# Nanobody candidates against a Paraburkholderia ANTAR domain

Target, ANTAR domain-containing protein from Paraburkholderia: MTETTVTRKSKWRSRNSKASRARERYIERLEQKQAKGRVIQQATRIVMDSRGMSEEDAYQLLRTQAMLKREQIETVAGEIVKAHETLSF

Starting nanobody, numbered sequentially along the chain shown: EVQLVESGGGLVRAGGSLRLSCAASLRPSDFDGYAFGWFRQDPGKEREFVAAIRWRGGNTSYPDSVKGRFTISKDNARNAVYLQMNNLKPEDTAVYYCAVLVFGGSRLPWGLYWGQGTQVTVSS

Every structure and every outcome described here was computed by a model; none was measured in an experiment.

## CDR2 and CDR3

The first candidate carried two substitutions in the binder's CDR3 loop, Leu101Ile and Ser106Thr. According to the structural model, the pair decreased binding to the target, and the starting sequence remained the working design. Leu101 had rested against the target's Ala83, His84 and Leu87, while Ser106 sat only loosely near Thr64, Gln65 and Leu68. The model did not settle on a placement for either new side chain. Isoleucine is as greasy as leucine but differently shaped, which may have mattered, although the pair cannot be separated.

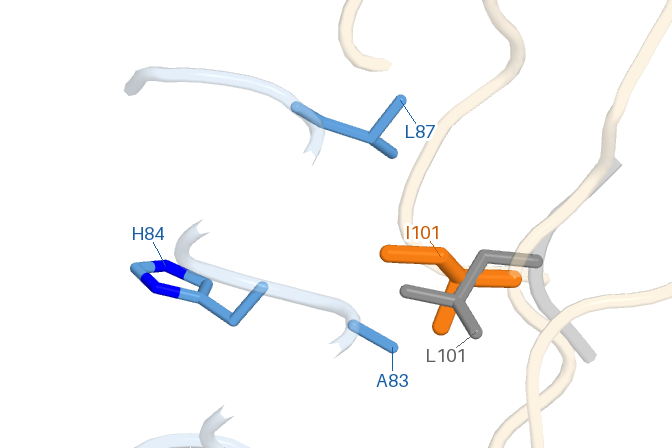
Close-up of Leu101Ile, with the old side chain in gray, the new one in orange and the target's Ala83, His84 and Leu87 in blue. Each close-up shows one of several predicted models, with close polar atoms joined by dashes; a bond that most other predictions lack is treated as absent in the text.

The next candidate combined Ser61Gln in CDR2 with Gly104Glu in CDR3. It was probably a worse binder, by the model's estimate, and was not carried forward. The side chain of Ser61 had hydrogen-bonded to the backbone of the target's Ser88 and touched Phe89. Gly104 had offered a backbone hydrogen bond to the target's Arg51. Neither replacement was placed with confidence. Glutamine is still polar, so its greater size is a likelier problem than its chemistry, if position 61 was to blame at all.

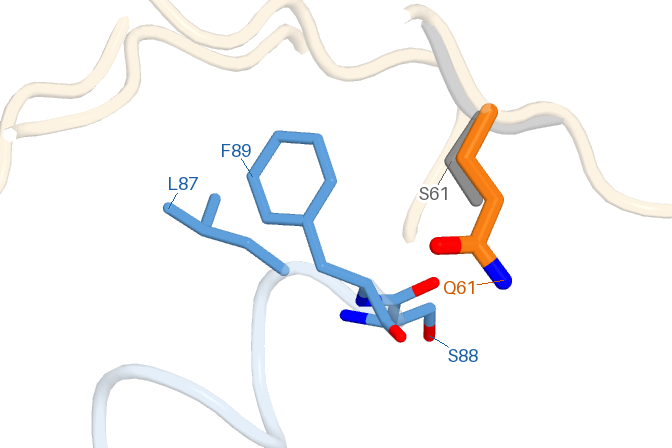
Close-up of Ser61Gln, laid onto the earlier design's pose, with the target's Leu87, Ser88 and Phe89.

Arg56Glu in CDR2 and Leu108Ser in CDR3 were then tried together. The predicted annotation for the pair was affinity-reducing, and the working design stood. Arg56 had lain against the target's Arg51, and Leu108 had made a backbone hydrogen bond to Gln65. Glutamate facing an arginine looks attractive on charge alone, yet the model gave no dependable position for it or for Ser108. The contacts therefore do not explain the result.

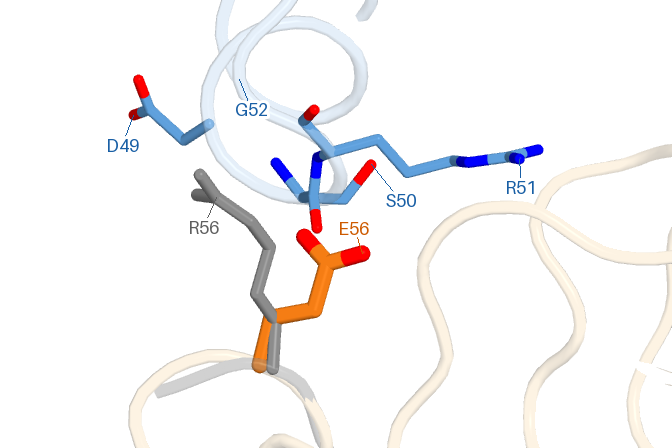
Close-up of Arg56Glu, laid onto the earlier design's pose, with the target's Asp49, Ser50, Arg51 and Gly52.

Positions 61 and 104 came up again in a candidate with Ser61Met and Gly104Ser. According to the structural model, this pair decreased binding to the target by a large margin, so it was set aside. The contacts at stake were the same: the Ser61 side chain's bond to the backbone of Ser88, its touch on Phe89, and the backbone bond from Gly104 to Arg51. Neither new residue had a reliable modelled position. Methionine, like glutamine, is larger than serine, which may be what position 61 tolerates poorly, but the change at Gly104 clouds that reading.

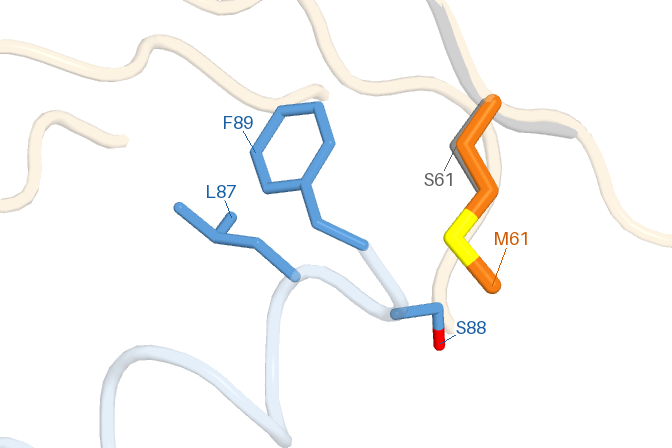
Close-up of Ser61Met, laid onto the earlier design's pose, with the target's Leu87, Ser88 and Phe89.

Leu108His was a single substitution in CDR3. It was probably a neutral change, as predicted, and the working design was kept. Leu108 had contributed a backbone hydrogen bond to the target's Gln65, and His108 came only marginally close to that residue. Since the leucine side chain had no listed contact of its own, swapping it for a polar ring may have cost little.

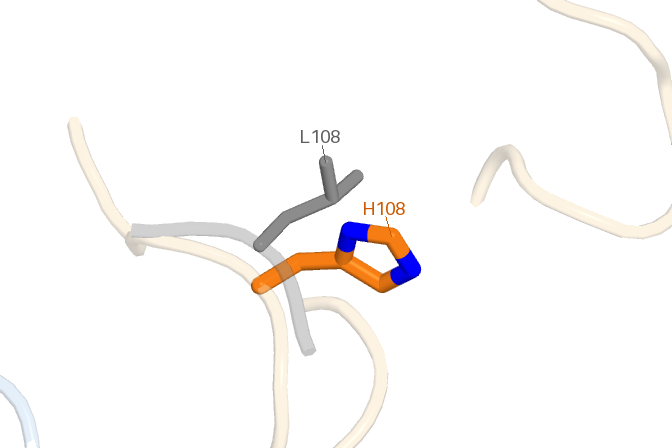
Close-up of Leu108His, with no target residue near enough to be drawn.

## CDR1 beside Arg51

Asp32Trp replaced a small acid in CDR1 with a large aromatic. The predicted annotation was affinity-neutral, and the working design did not change. Asp32 had formed a salt bridge with the target's Arg51. Trp32 gave that up, but hydrogen-bonded to Ser50 and lay against both Ser50 and Arg51. The new contacts may roughly have paid for the lost charge pairing.

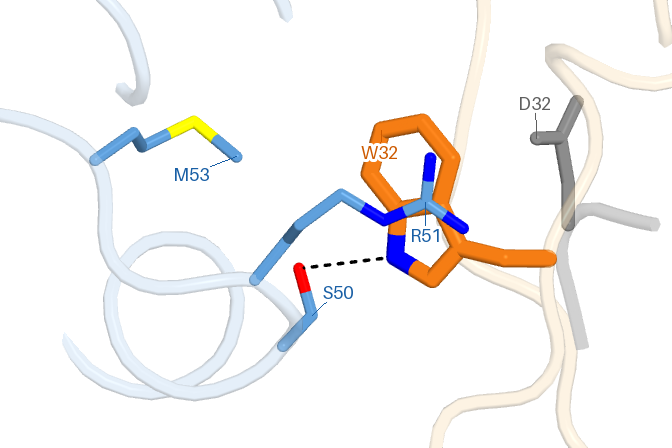
Close-up of Asp32Trp, with the target's Ser50, Arg51 and Met53.

## CDR3 and CDR2 near the target's C-terminal end

In Leu112Asn, a hydrophobic CDR3 residue became a polar amide. According to the structural model, this decreased binding to the target severely, and the candidate was dropped. Leu112 had rested on the target's Thr86; Asn112 had no trustworthy placement. Loss of hydrophobic character is a plausible cause.

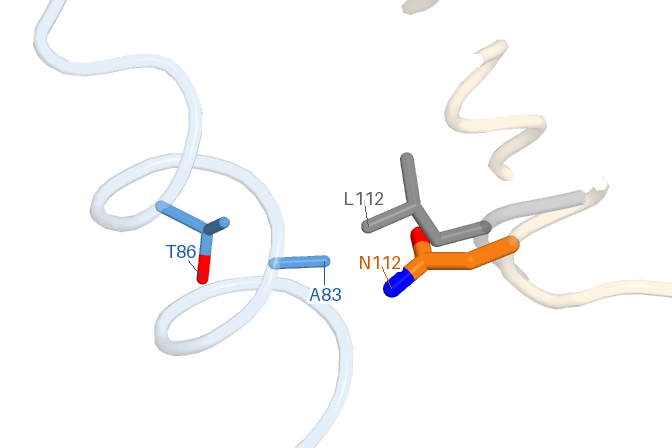
Close-up of Leu112Asn, laid onto the earlier design's pose, with the target's Ala83 and Thr86.

Ala52Thr altered a small CDR2 residue. It was probably a worse binder, according to the prediction, and the working design stayed in place. Ala52 had nestled against the target's Leu87 and Phe89, two hydrophobic side chains. The model was unsure where Thr52 would go. Threonine is both bulkier and more polar than alanine, and either trait could be unwelcome there.

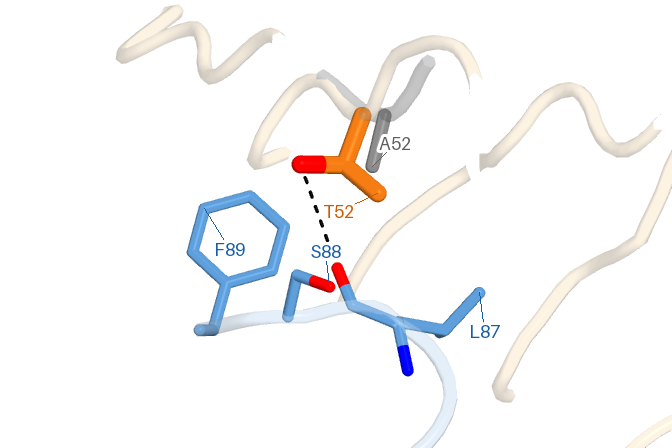
Close-up of Ala52Thr, with the target's Leu87, Ser88 and Phe89.

## The aromatic side chains of CDR3

Phe103Lys put a positive charge where CDR3 had an aromatic ring. The predicted annotation was strongly affinity-reducing, and the substitution was not kept. Phe103 had been in contact with the target's Ile46, Val47 and Ser50. No firm position emerged for Lys103. A charged side chain is a poor match for isoleucine and valine, which probably accounts for much of the loss.

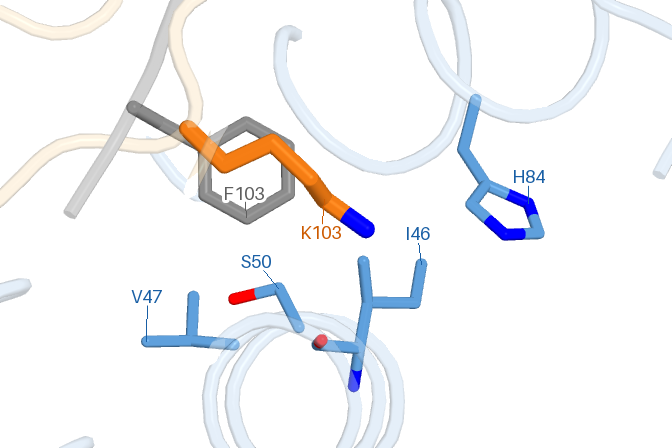
Close-up of Phe103Lys, laid onto the earlier design's pose, with the target's Ile46, Val47, Ser50 and His84.

Two CDR3 substitutions, Trp110Thr and Leu112Phe, were made together in the next candidate. According to the structural model, the pair increased binding to the target, and it became the working design. Trp110 had covered Val47, Leu61, Leu62, Gln65 and Ile80 on the target, with a backbone hydrogen bond to Gln65. Thr110 touched only Gln65 and Ile80, but its side chain hydrogen-bonded to Gln65 and its backbone to Gln65 and Lys69. Phe112 left Thr86 for Ala83 and Leu87, where a larger hydrophobic ring seems well suited. The trial does not show how the gain divides between the two.

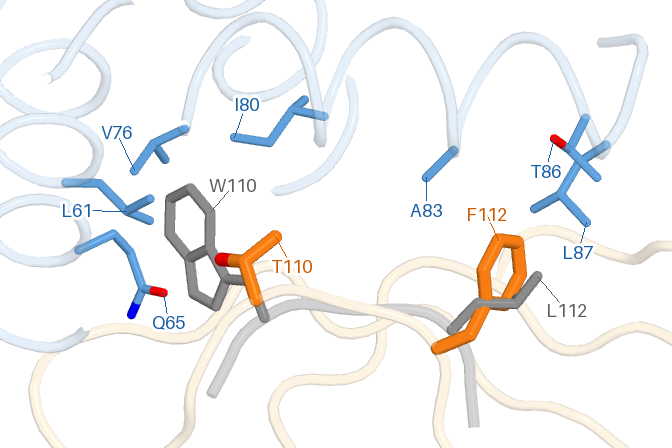
Close-up of Trp110Thr and Leu112Phe, with the target's Leu61, Gln65, Val76, Ile80, Ala83, Thr86 and Leu87.

Thr110Phe then tested an aromatic at the newly changed position. It was probably a neutral change in the model's view, and Thr110 was retained. Phe110 gave up the side-chain hydrogen bond to Gln65 and the backbone one to Lys69, keeping the backbone bond to Gln65. In exchange it reached Glu79 and Ala83 as well as Gln65 and Ile80. Extra hydrophobic contact may have offset the lost polar ones.

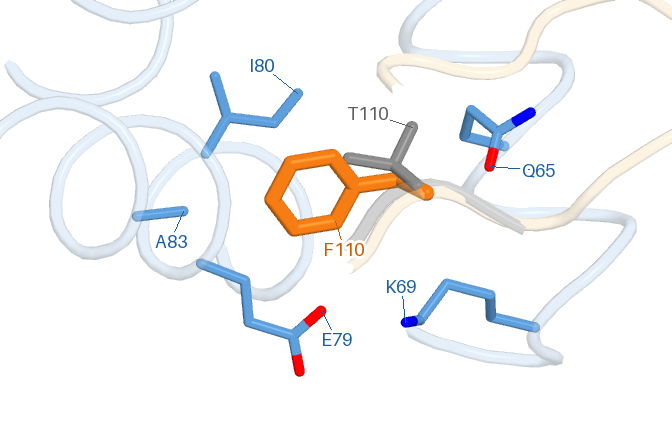
Close-up of Thr110Phe, with the target's Gln65, Lys69, Glu79, Ile80 and Ala83.

## Tyr34 and its neighbours

Asp32Gly and Tyr34Ile changed two CDR1 residues at once. The predicted annotation was affinity-reducing, and the working design held. Asp32 had its salt bridge with the target's Arg51, and Gly32 kept only a faint approach to Ser50 and Arg51. Tyr34 had touched Ser50, His84 and Phe89 and hydrogen-bonded to His84; Ile34 kept no lasting contact. Isoleucine has neither a ring nor a hydroxyl, so losing Tyr34 may have hurt, but the missing acid could have contributed.

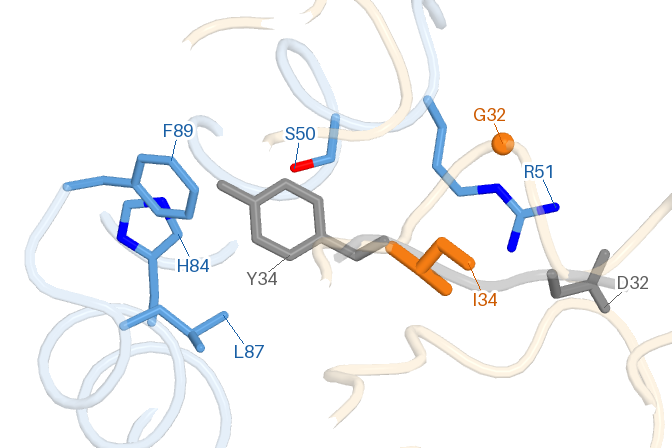
Close-up of Tyr34Ile and Asp32Gly, with the target's Ser50, Arg51, His84, Leu87 and Phe89.

Tyr34Ile returned in another candidate, now with Gly105Asp in CDR3. According to the structural model, this combination also decreased binding to the target, and neither substitution was adopted. Ile34 again lost the tyrosine's contacts with Ser50, His84 and Phe89. Asp105 preserved the backbone hydrogen bond that Gly105 had made to Gln65. That points towards position 34 as the likelier source of harm, without proving it.

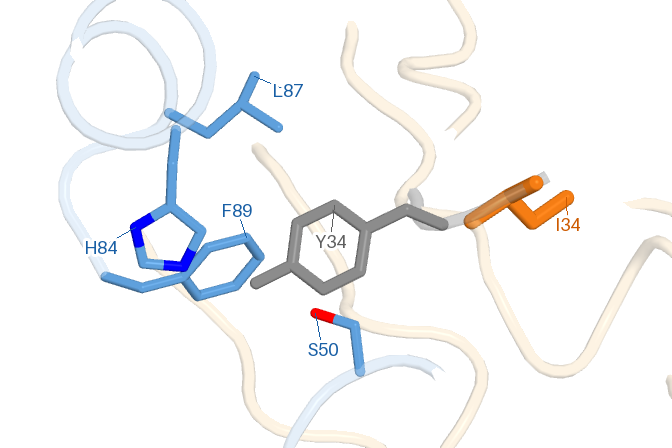
Close-up of Tyr34Ile, with the target's Ser50, His84, Leu87 and Phe89.

## CDR3 against the target's helices

Leu101Phe enlarged a hydrophobic side chain in CDR3. It was probably a much better binder, the model predicted, and it became the new working design. Leu101 had rested on the target's Ala83 and Leu87. Phe101 turned to Glu79, Ile80 and Ala83, while Tyr34 picked up Ile46 and Phe103 picked up Arg51. A few hydrogen bonds elsewhere disappeared, among them the backbone ones from Phe103 and Gly104. The larger aromatic surface is a reasonable explanation for the gain.

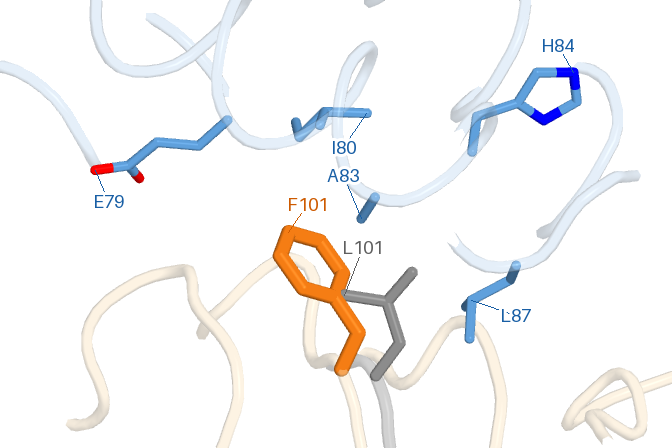
Close-up of Leu101Phe, with the target's Glu79, Ile80, Ala83, His84 and Leu87.

Phe103Val kept position 103 hydrophobic but made it much smaller. The predicted annotation was strongly affinity-reducing, and Phe103 stayed. The phenylalanine had touched Ile46, Val47, Ser50, Arg51, Leu61 and Ile80 on the target. Val103 held on to Val47 alone, plus a backbone hydrogen bond to Arg51, and the salt bridge from Asp32 was lost too. Valine is probably too small to cover this patch.

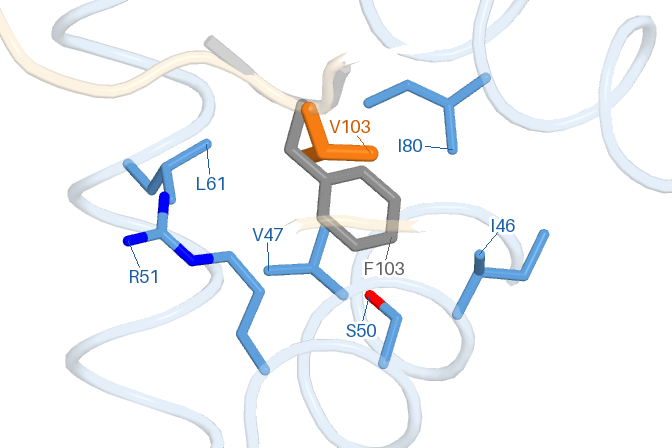
Close-up of Phe103Val, with the target's Ile46, Val47, Ser50, Arg51, Leu61 and Ile80.

Arg56Asp in CDR2 and Thr110Trp in CDR3 were combined next. According to the structural model, the pair decreased binding to the target by a wide margin, and it was rejected. Arg56 had lain against the target's Arg51 and bonded to its backbone, despite the like charges; Asp56 had no lasting contact. Trp110 gained Val47 and Leu61 but lost the threonine side chain's hydrogen bond to Gln65. Tyr34 also let go of Ile46, Ser50 and Leu87. This candidate alone could not say which substitution did the damage.

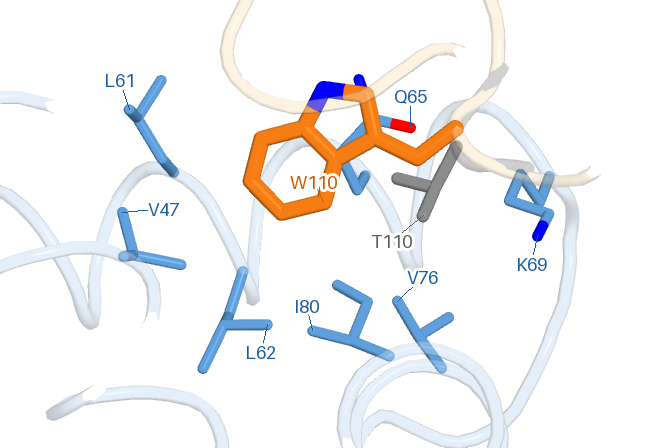
Close-up of Thr110Trp, with the target's Val47, Leu61, Leu62, Gln65, Lys69, Val76 and Ile80.

Thr110Trp was also made by itself. It was probably a much worse binder, by prediction, so Thr110 was kept. Trp110 touched Val47, Leu61, Leu62, Gln65 and Ile80, more of the target than threonine had, and both backbone hydrogen bonds survived. The side-chain bond to Gln65 did not, and contacts by Tyr34, Arg56 and Phe103 thinned. The local contacts do not explain so large a drop; the sheer size of tryptophan may have disturbed its surroundings.

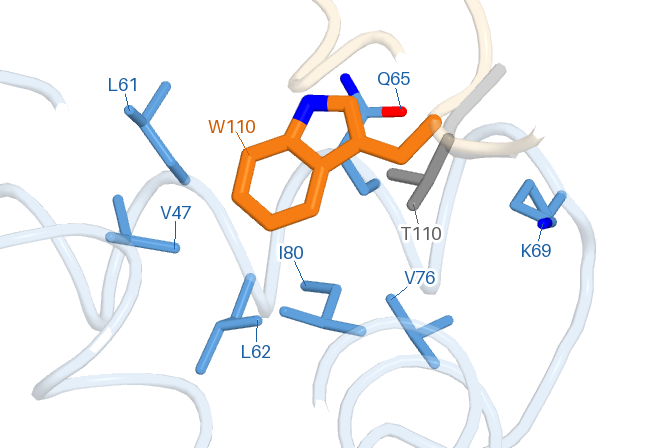
Close-up of Thr110Trp as a single substitution, with the target's Val47, Leu61, Leu62, Gln65, Lys69, Val76 and Ile80.

## CDR1 at Gly33

Gly33Glu added a long acidic side chain to CDR1. The predicted annotation was strongly affinity-reducing, and the working design was left as it stood. Gly33 had made only slight contact with the target's Ser50 and Arg51. An acid near an arginine might look promising, but Glu33 could not be placed with confidence. The contacts leave the result unexplained, though added bulk is one possibility.

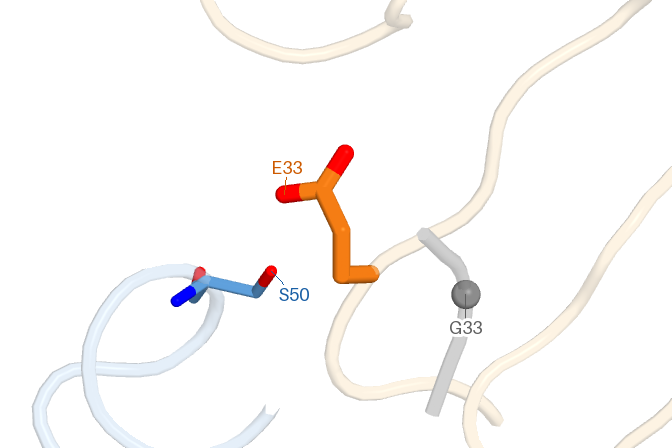
Close-up of Gly33Glu, with the target's Ser50.

## The final design

The best candidate overall carried Leu101Phe, Trp110Thr and Leu112Phe, and was predicted to bind far better than the starting nanobody.

Final nanobody: EVQLVESGGGLVRAGGSLRLSCAASLRPSDFDGYAFGWFRQDPGKEREFVAAIRWRGGNTSYPDSVKGRFTISKDNARNAVYLQMNNLKPEDTAVYYCAVFVFGGSRLPTGFYWGQGTQVTVSS

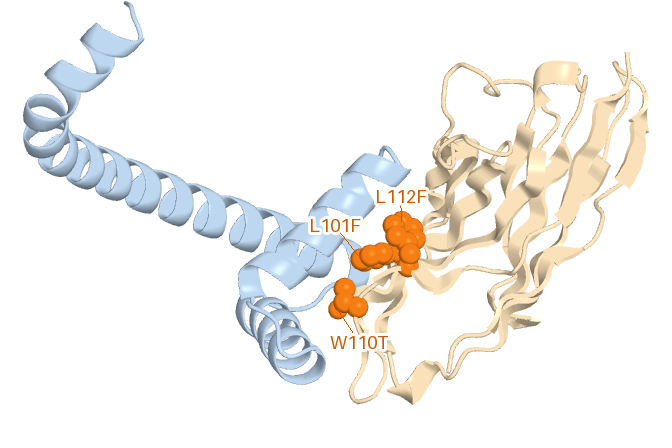
The whole final complex, with the target in pale blue, the binder in pale orange and the side chains that differ from the start as orange spheres.

## What this target wants from a binder

The predictions favor large aromatic side chains in CDR3. Phe103 covers the target's Ile46, Val47 and Leu61, and both a charged lysine and a small valine there were predicted to be far worse. Phe101 meets Glu79, Ile80 and Ala83, and its gain over leucine was seen in isolation. Position 112 favors a hydrophobic residue: asparagine alone was strongly unfavorable, while phenylalanine belonged to an improved pair.

Size is not welcome everywhere. At position 110, threonine can hydrogen-bond to Gln65. Phenylalanine was an even trade there before Leu101Phe was in place, but tryptophan was strongly unfavorable afterwards. Ala52, against Leu87 and Phe89, is best kept small and nonpolar, and Gly33 is best left without a side chain. Ser61 is also worth keeping for its bond to the target's backbone, although its larger replacements were tested only alongside changes at Gly104.

In CDR1, the predictions favor a tyrosine at position 34, in reach of Ser50, His84 and Phe89, though its replacement was never tested alone. Position 32 is more flexible, since aspartate and tryptophan scored alike in the starting design. Charge near the target's Arg51 deserves caution: adding an acid at position 33 was predicted to hurt, and acids at position 56 appeared only in losing pairs, so Arg56 is the safer choice, without clear proof that it is needed.